# Mutating a minibinder against a NifX family protein

The target is a predicted Fe-Mo cluster-binding protein of the NifX family, from Bacillota.

Target sequence: MRVGFASTDGIVINEHFGHAKYWEIYDIGTELSLVETRMVRAGCNCHDPSLFEEMLNVLSDCKALFVSKIGKEAAQFVAQKGIRIFEAAGDIEEIGRVIIEQEILDEVT

Starting binder sequence: SRLERRYHRMKAMAEFADPDFDADLERAEGMSDEELEARGRELEERLERLEREFGNERDALERLHAEMSAEETAIFVAFLARELERRAQ

Folding the sequences together gives this model.
């Protein structure tokens, strides 16, 4: 199962959805595997729906996204695309282990 | 690893900025091992200098990418991929 983490440095989840320029793409199975980094066009404090659409087109193969913060309007938009959205902060690898150990995303498969 | 993150970040910037990246990468991958190593090490040294200036890899990578041509960017991506392959042996 494929997921995206919003990160400025590829180590921690630390970006608001609307500001996230870099996304770390992982495959989650019995372990957490880095697939690639993706870059998107991100605007500061923008409420433009076409920007959200563009970002989600780049992330369309992801079943879940993890960000440090997301506004209600943006969260509804992501959910309408069938993508689960989570607010989390901390080490990507630690959070990934928790996701696997607690089977947080298993019902999505 | 730091090398893996460097590779993926550089590749992401290249793909975002260069619509012909696949072709540029293929040309870089066709270079002799000696030439790719020499060019890649030079770019790596520039990155390390920028890391010291900025105090973080993110800003250093963005600055290096801004300084490089599309050809140099593809060379660096190919170089980093080869370094990852060596480390996996």

All structures and binding changes here come from a model's assessment of each variant, not from measurement.

## 1. Ala66 to Ser

Mutating binder Ala66 to Ser leaves predicted binding about the same. Neither side chain at this helix 4 position holds a contact with the target, so the added hydroxyl has no evident partner there. The starting design remains the parent sequence.

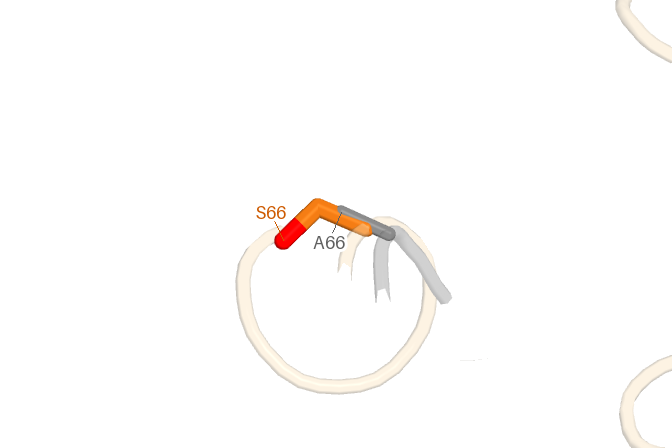
Ala66 to Ser, with the old side chain gray and the new one orange; target residues, blue in these close-ups, are too distant to appear here. Only one of the repeated predictions is pictured each time, with dashes for its possible hydrogen bonds; some don't hold up in repeat predictions, and the text doesn't count them.

## 2. His8 to Asn, Ala12 to Thr, Phe16 to Met

With His8 to Asn, Ala12 to Thr and Phe16 to Met, the design scores far below the parent sequence. The original residues line one face of binder helix 1: His8 lies against target Leu34, Glu36 and Thr37, Ala12 against Thr37 and Arg38, and Phe16 against Met39, Val40 and Arg41. The variant cannot be placed reliably, perhaps because this whole surface changes shape. No single mutation can be blamed, and none is kept.

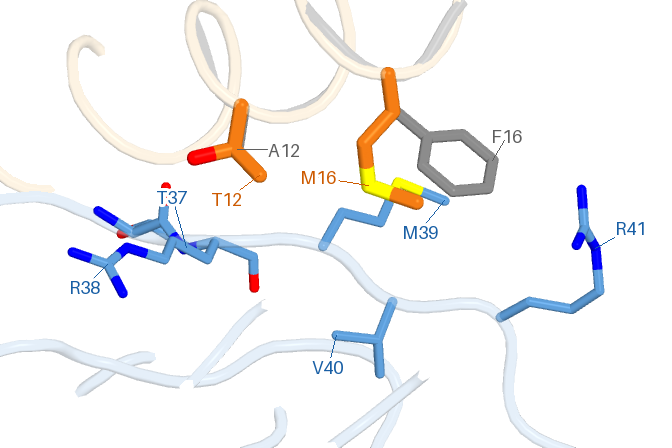
Phe16 to Met and Ala12 to Thr, overlaid on the parent's pose beside target Thr37 through Arg41.

## 3. Lys11 to Gln

Lys11 to Gln in binder helix 1 is predicted to destabilize the complex. Lysine forms a salt bridge with target Glu36, whereas neutral glutamine makes no lasting contact. Loss of the charge pair is the likely cost, and Lys11 stays.

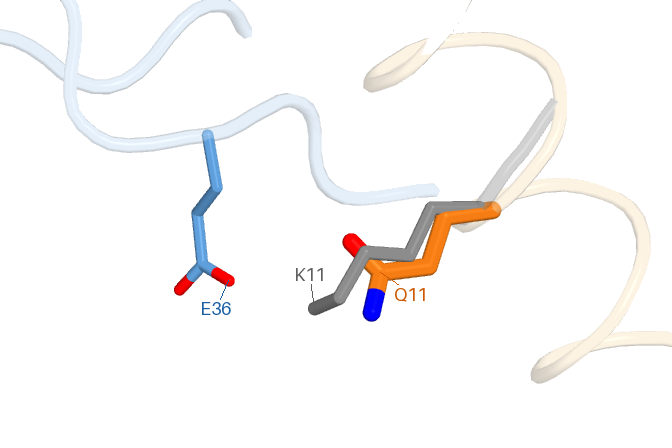
Lys11 to Gln beside target Glu36.

## 4. Arg5 to Ser, Arg9 to Lys, Arg58 to Asn

Combining Arg5 to Ser, Arg9 to Lys and Arg58 to Asn makes binding far less likely, by the model. In the parent sequence, Arg5 rests on target Gly10 and Ile11, and Arg58 on target Thr8. Binder Arg9 hydrogen bonds to the target's Thr8 backbone, lies against Tyr22 and forms a salt bridge with Glu24.

Lysine keeps the charge but lacks arginine's flat, branched tip, which can serve several partners at once. That may contribute, but the mutations are not separated and the variant has no dependable pose. It is dropped.

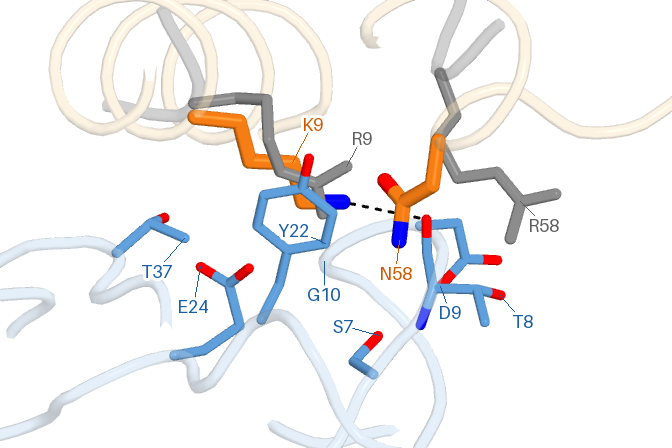
Arg9 to Lys and Arg58 to Asn, with target Ser7 through Gly10, Tyr22, Glu24 and Thr37.

## 5. Ala12 to Ile

The Ala12 to Ile design is predicted to bind far worse. The binder's alanine fits against Thr37 and Arg38 on a target strand, and with isoleucine the model finds no convincing arrangement. A bulky, branched side chain probably cannot fit where helix and strand approach so closely. Ala12 is retained.

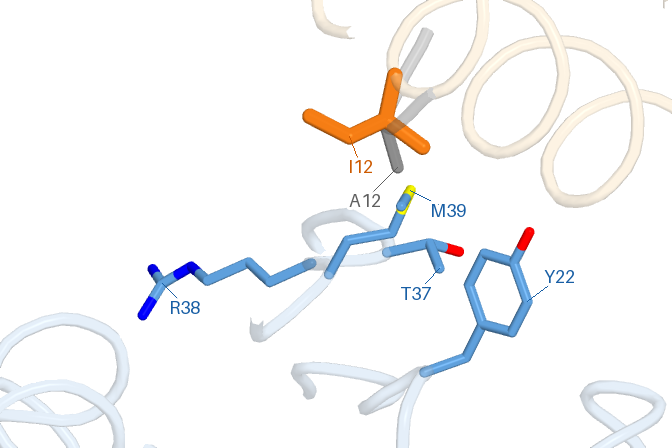
Ala12 to Ile among target Tyr22, Thr37, Arg38 and Met39.

## 6. Glu4 to Gln

Glu4 to Gln scores about level with the parent sequence. Early in binder helix 1, glutamate leans on target Leu34, while glutamine only grazes it. Neither the charge nor this contact seems to matter much, and the mutation is not kept.

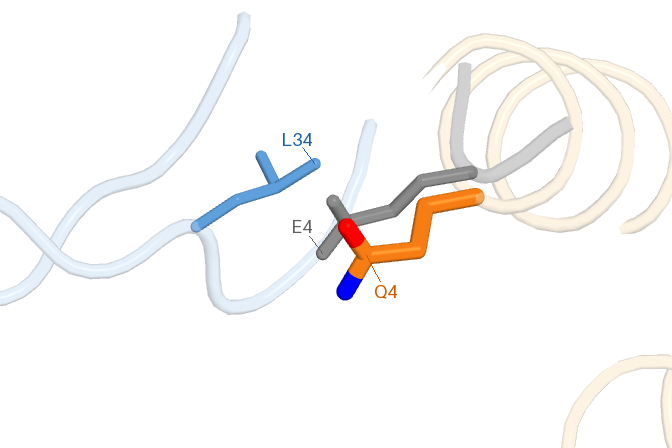
Glu4 to Gln beside target Leu34.

## 7. Arg58 to Gln

Arg58 to Gln in binder helix 4 is predicted to stabilize the complex. Arginine lies against target Thr8; the shorter glutamine instead rests on target Tyr22 and hydrogen bonds to it. Binder Arg9 also gains a hydrogen bond to the backbone of target Ser7, plus contacts with Asp9 and Thr37.

An amide is a good partner for a tyrosine hydroxyl, and the smaller residue may leave Arg9 more room to settle. This design becomes the parent sequence.

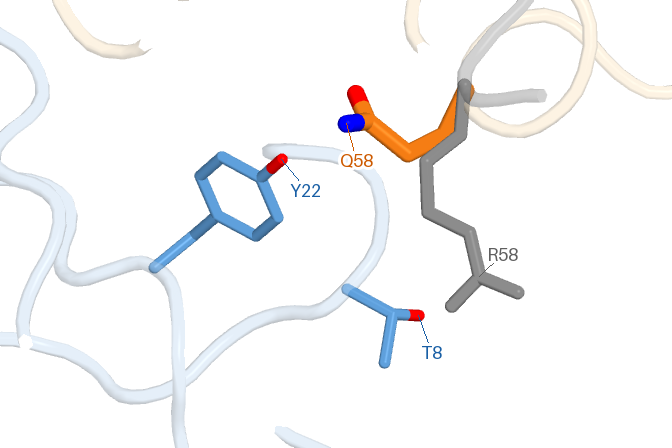
Arg58 to Gln with target Thr8 and Tyr22.

## 8. Arg5 to Gln, Lys11 to Asn, Gln58 to Tyr

Together, Arg5 to Gln, Lys11 to Asn and Gln58 to Tyr score far below the parent sequence. Binder position 5 trades packing against target Gly10 and Ile11 for a hydrogen bond to the Gly10 backbone. Position 11 loses what is now only a faint contact with target Glu36. Tyr58 lies on target Asp9 and Gly10, giving up the bond to Tyr22, and binder Arg9 loses its newly gained contacts. These losses plausibly add up, and the design is set aside.

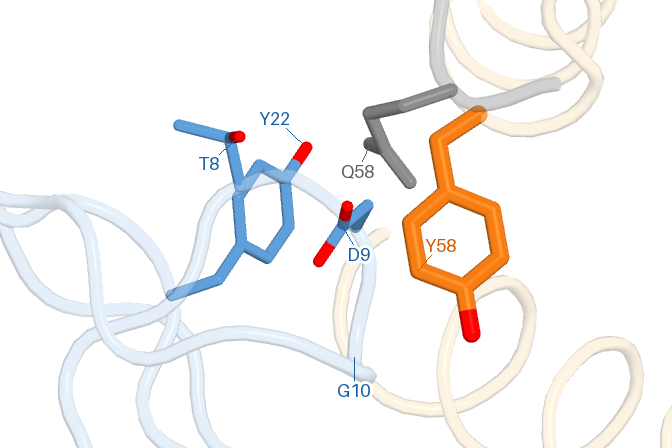
Gln58 to Tyr with target Thr8, Asp9, Gly10 and Tyr22.

## 9. Phe16 to Ala, Asn56 to Glu, Gln58 to Arg

By the model, a binder carrying Phe16 to Ala, Asn56 to Glu and Gln58 to Arg is much less likely to bind. Alanine removes the ring covering target Met39, Val40 and Arg41, and arginine undoes the favorable change at position 58. Binder Asn56, in a loop, has no regular target contact to lose. The variant's placement is uncertain, so the missing ring and the reversal are only suspects. The parent sequence stands.

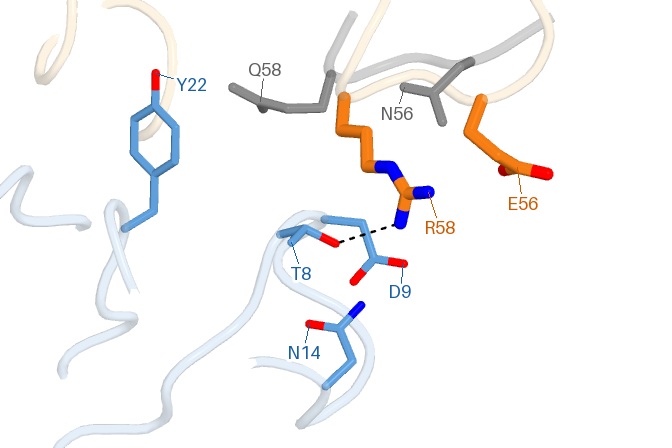
Gln58 to Arg and Asn56 to Glu, with target Thr8, Asp9, Asn14 and Tyr22.

## 10. Glu4 to Lys, Glu15 to Gln, Phe54 to Leu

The design with Glu4 to Lys, Glu15 to Gln and Phe54 to Leu is predicted to bind better. Binder positions 4 and 15 in helix 1, and 54 in helix 3, make no consistent target contact before or after, so contacts do not explain the gain. A less negative helix 1 might suit target Glu36, which lies near binder Glu15 in the starting complex. All three mutations enter the parent sequence.

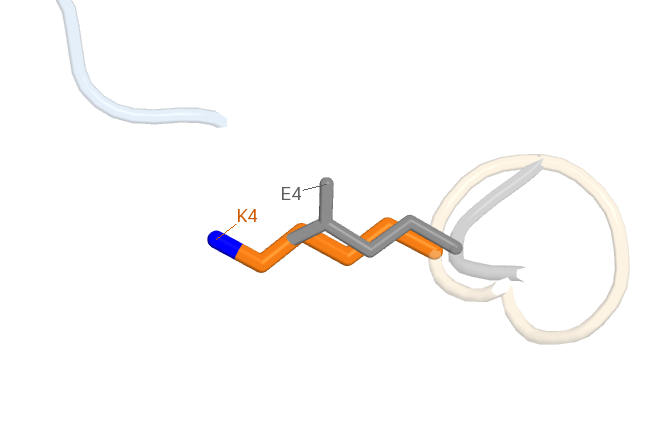
Glu4 to Lys, with no target residue near enough to draw.

## 11. Leu61 to Gln

Leu61 to Gln makes little difference to predicted binding. Neither residue at this helix 4 position engages the target, but contacts shift elsewhere. Binder Lys4, Met13 and Gln58 pick up target Leu34, Met39 and Asp9, respectively, while binder Arg9 loses its links to Ser7, Asp9 and Glu24. Gains and losses may cancel, and the parent sequence is unchanged.

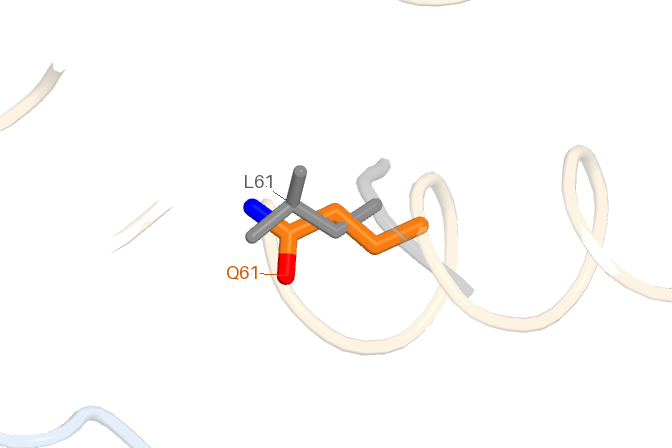
Leu61 to Gln, with no target residue in drawing range.

## 12. Ala66 to Ser

On the current parent sequence, Ala66 to Ser again scores about the same. Both binder residues still lack a stable target contact, so the intervening mutations appear to give this position no new role. Alanine stays.

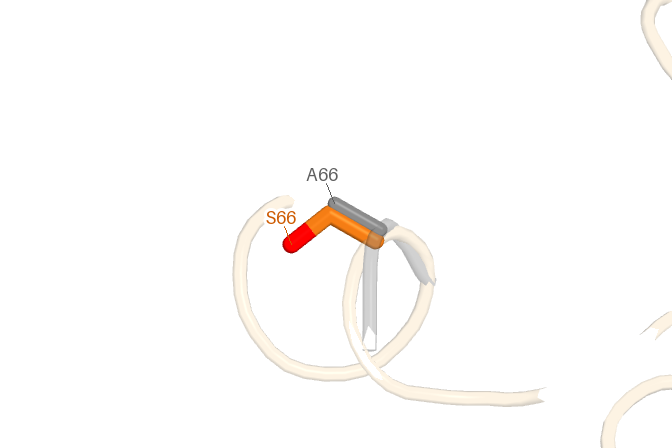
Ala66 to Ser, with the target too distant to show.

## 13. Phe16 to Asp, Asp20 to Gly, Glu57 to Tyr

Phe16 to Asp, Asp20 to Gly and Glu57 to Tyr are together predicted to destabilize the complex greatly. Binder Asp16 still reaches target Met39 but not Val40 or Arg41, and binder Ala12 loses target Arg38. Positions 20, in a loop, and 57, in helix 4, hold no target contact in either design. A small, charged residue is probably a poor substitute for a broad hydrophobic ring, though the other mutations could act indirectly. None is carried forward.

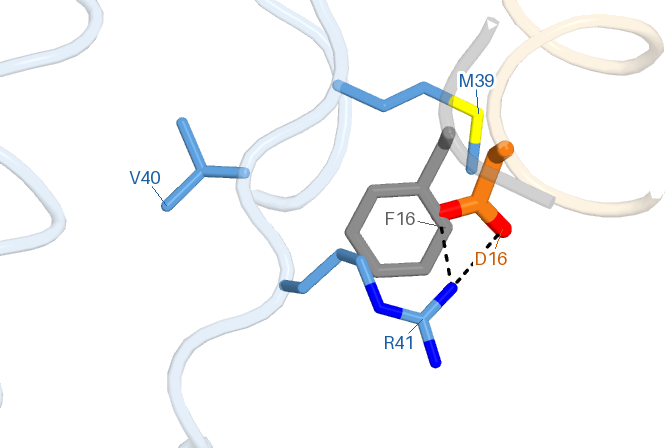
Phe16 to Asp with target Met39, Val40 and Arg41.

## 14. Arg6 to Leu, Leu61 to Gln, Arg87 to Glu

With Arg6 to Leu, Leu61 to Gln and Arg87 to Glu, the design scores above the parent sequence. These sites, in binder helices 1, 4 and 5, have no sustained target contact before or after. Elsewhere, binder Met13 gains target Met39 and Gln58 gains Asp9, while binder Arg9 lets go of Ser7, Asp9 and Glu24.

The same shifts accompany Leu61 to Gln alone without a benefit, so they do not explain this result. The other two mutations may act through the binder's fold or charge. This design is the new parent sequence.

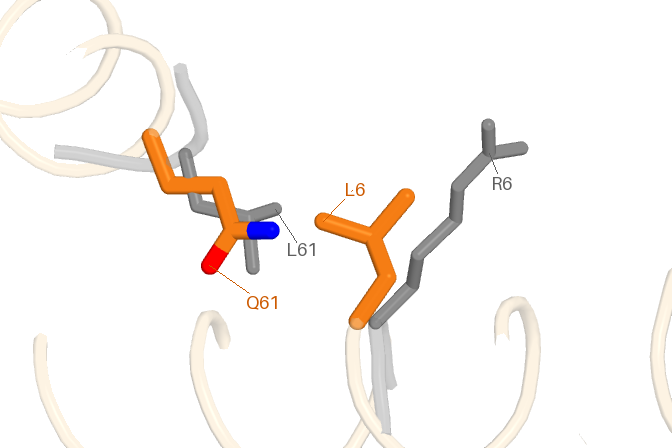
Arg6 to Leu and Leu61 to Gln, with no target residue close enough to appear.

## 15. Arg5 to Lys

Arg5 to Lys makes the design less likely to bind, by the model. Both binder residues lie against target Gly10 and Ile11, so the contacts offer no clear reason. Since the charge is preserved, arginine's broader tip may simply cover this loop better. Arg5 is kept.

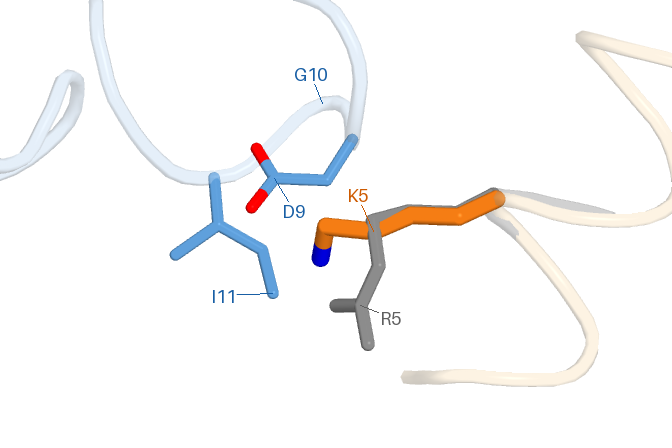
Arg5 to Lys beside target Asp9, Gly10 and Ile11.

## 16. Gln15 to Glu, Phe16 to Asp, Glu62 to Arg

The combination of Gln15 to Glu, Phe16 to Asp and Glu62 to Arg is predicted to bind much worse. In the parent sequence, Gln15 brushes target Glu36, Phe16 covers Met39 through Arg41, and Glu62 forms a salt bridge with target Lys21 and a hydrogen bond with Tyr22. The variant has no trustworthy pose, but it removes the ring and could place like charges near both Glu36 and Lys21. It is discarded.

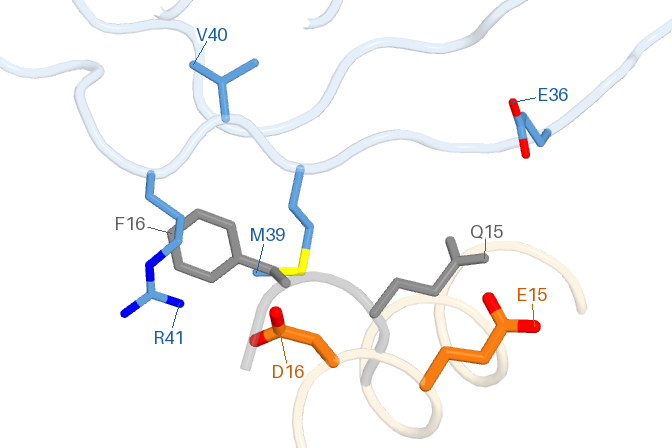
Phe16 to Asp and Gln15 to Glu, with target Glu36, Met39, Val40 and Arg41.

## 17. Arg5 to Phe, Phe16 to Leu, Glu62 to Ser

A large destabilization is predicted for Arg5 to Phe, Phe16 to Leu and Glu62 to Ser. The original binder residues hold separate target patches: Gly10 and Ile11, Met39 through Arg41, and Lys21 with Tyr22. Leucine offers less surface than phenylalanine, and serine cannot form a salt bridge. With the binder's position unresolved and no mutation isolated, these remain possible causes. The parent sequence is retained.

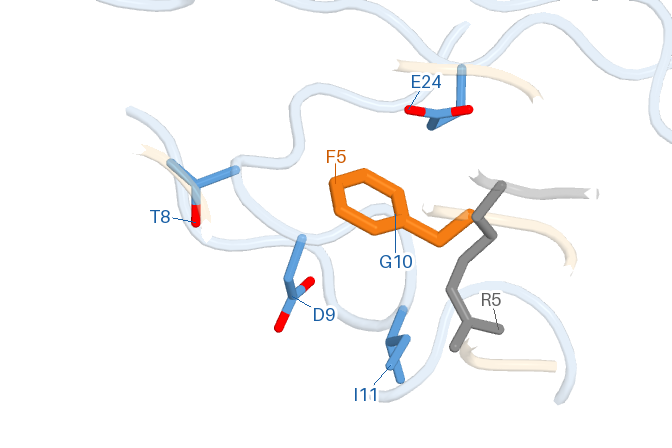
Arg5 to Phe with target Thr8 through Ile11 and Glu24.

## 18. Gln15 to Arg

Gln15 to Arg leaves the design about as likely to bind, by the model. The binder's glutamine only skims target Glu36, and arginine forms no persistent contact despite its opposite charge. A nearby acid evidently does not guarantee a salt bridge. Gln15 stays.

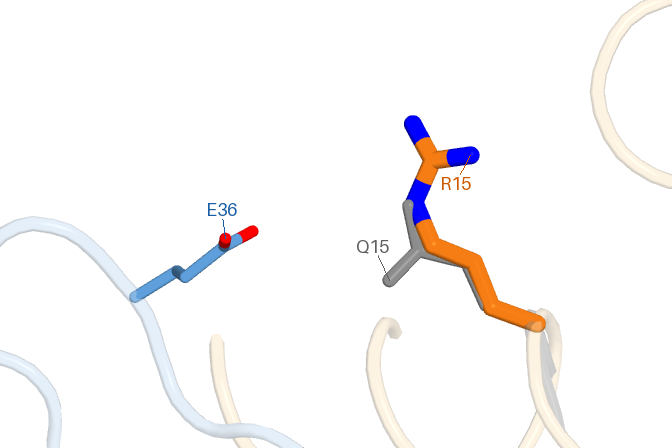
Gln15 to Arg near target Glu36.

## 19. Arg5 to Met, Ala12 to Gly, Met13 to Ala

Arg5 to Met, Ala12 to Gly and Met13 to Ala together score far below the parent sequence. Binder Met5 keeps target Gly10 but loses Ile11. Gly12 loses target Arg38 and only grazes Thr37 and Met39, while Ala13 scarcely reaches target Tyr22 and Met39. Binder Arg9 gains target Thr37, but Glu62 loses its hydrogen bond to Tyr22. Thinner packing along helix 1 probably explains the drop, and the mutations are not kept.

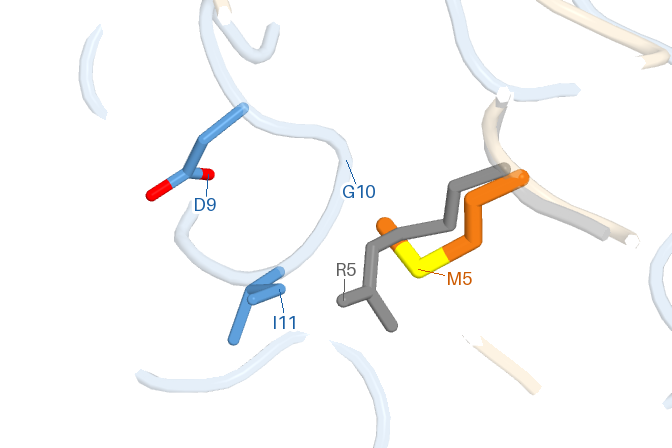
Arg5 to Met beside target Asp9, Gly10 and Ile11.

## The resulting binder

Design 14 is the best overall and is predicted to bind far better than the start, with a confidently modelled interface. It carries Glu4 to Lys, Arg6 to Leu, Glu15 to Gln, Phe54 to Leu, Arg58 to Gln, Leu61 to Gln and Arg87 to Glu.

Final sequence: SRLKRLYHRMKAMAQFADPDFDADLERAEGMSDEELEARGRELEERLERLERELGNEQDAQERLHAEMSAEETAIFVAFLARELEREAQ

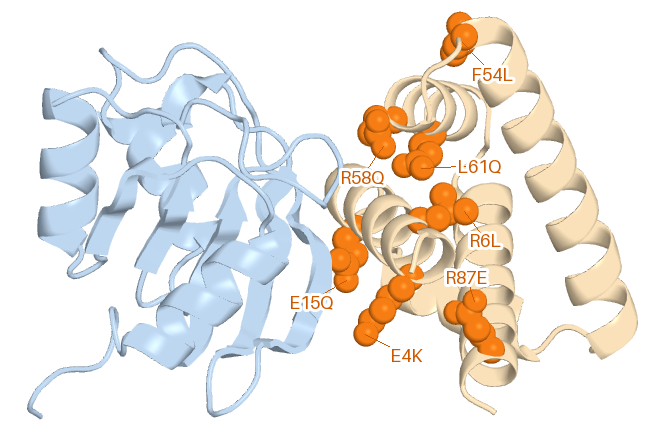
The whole final complex, with the target pale blue, the binder pale orange and side chains that differ from the start as orange spheres.

## What this target wants from a binder

The predictions favor a helix fitted closely along target Leu34 through Arg41. Binder position 12 needs a small side chain, with alanine strongly preferred to isoleucine. Around it, His8 covers target Leu34 and Glu36, hydrophobic Met13 spans Tyr22 and Met39, and aromatic Phe16 covers Met39 through Arg41. Evidence for these three comes from contacts and combined mutations only.

Near target Thr8 through Ile11, the model prefers arginine to lysine at binder position 5, and glutamine to arginine at 58, although Gln58 ends up against target Asp9 rather than Tyr22. Binder Arg9, bonded to the target's Thr8 backbone, and acidic Glu62, paired with Lys21 and Tyr22, also appear worth preserving, though neither is tested alone. Lysine is favored over glutamine at position 11, at least while it reaches target Glu36.

The predictions argue against adding bulk at binder position 12, trimming the packing face of helix 1, or removing the ring at 16. They tolerate the single mutations tried at positions 4, 15, 61 and 66, and they suggest that combined changes outside the main contacts can help while the central residues stay intact.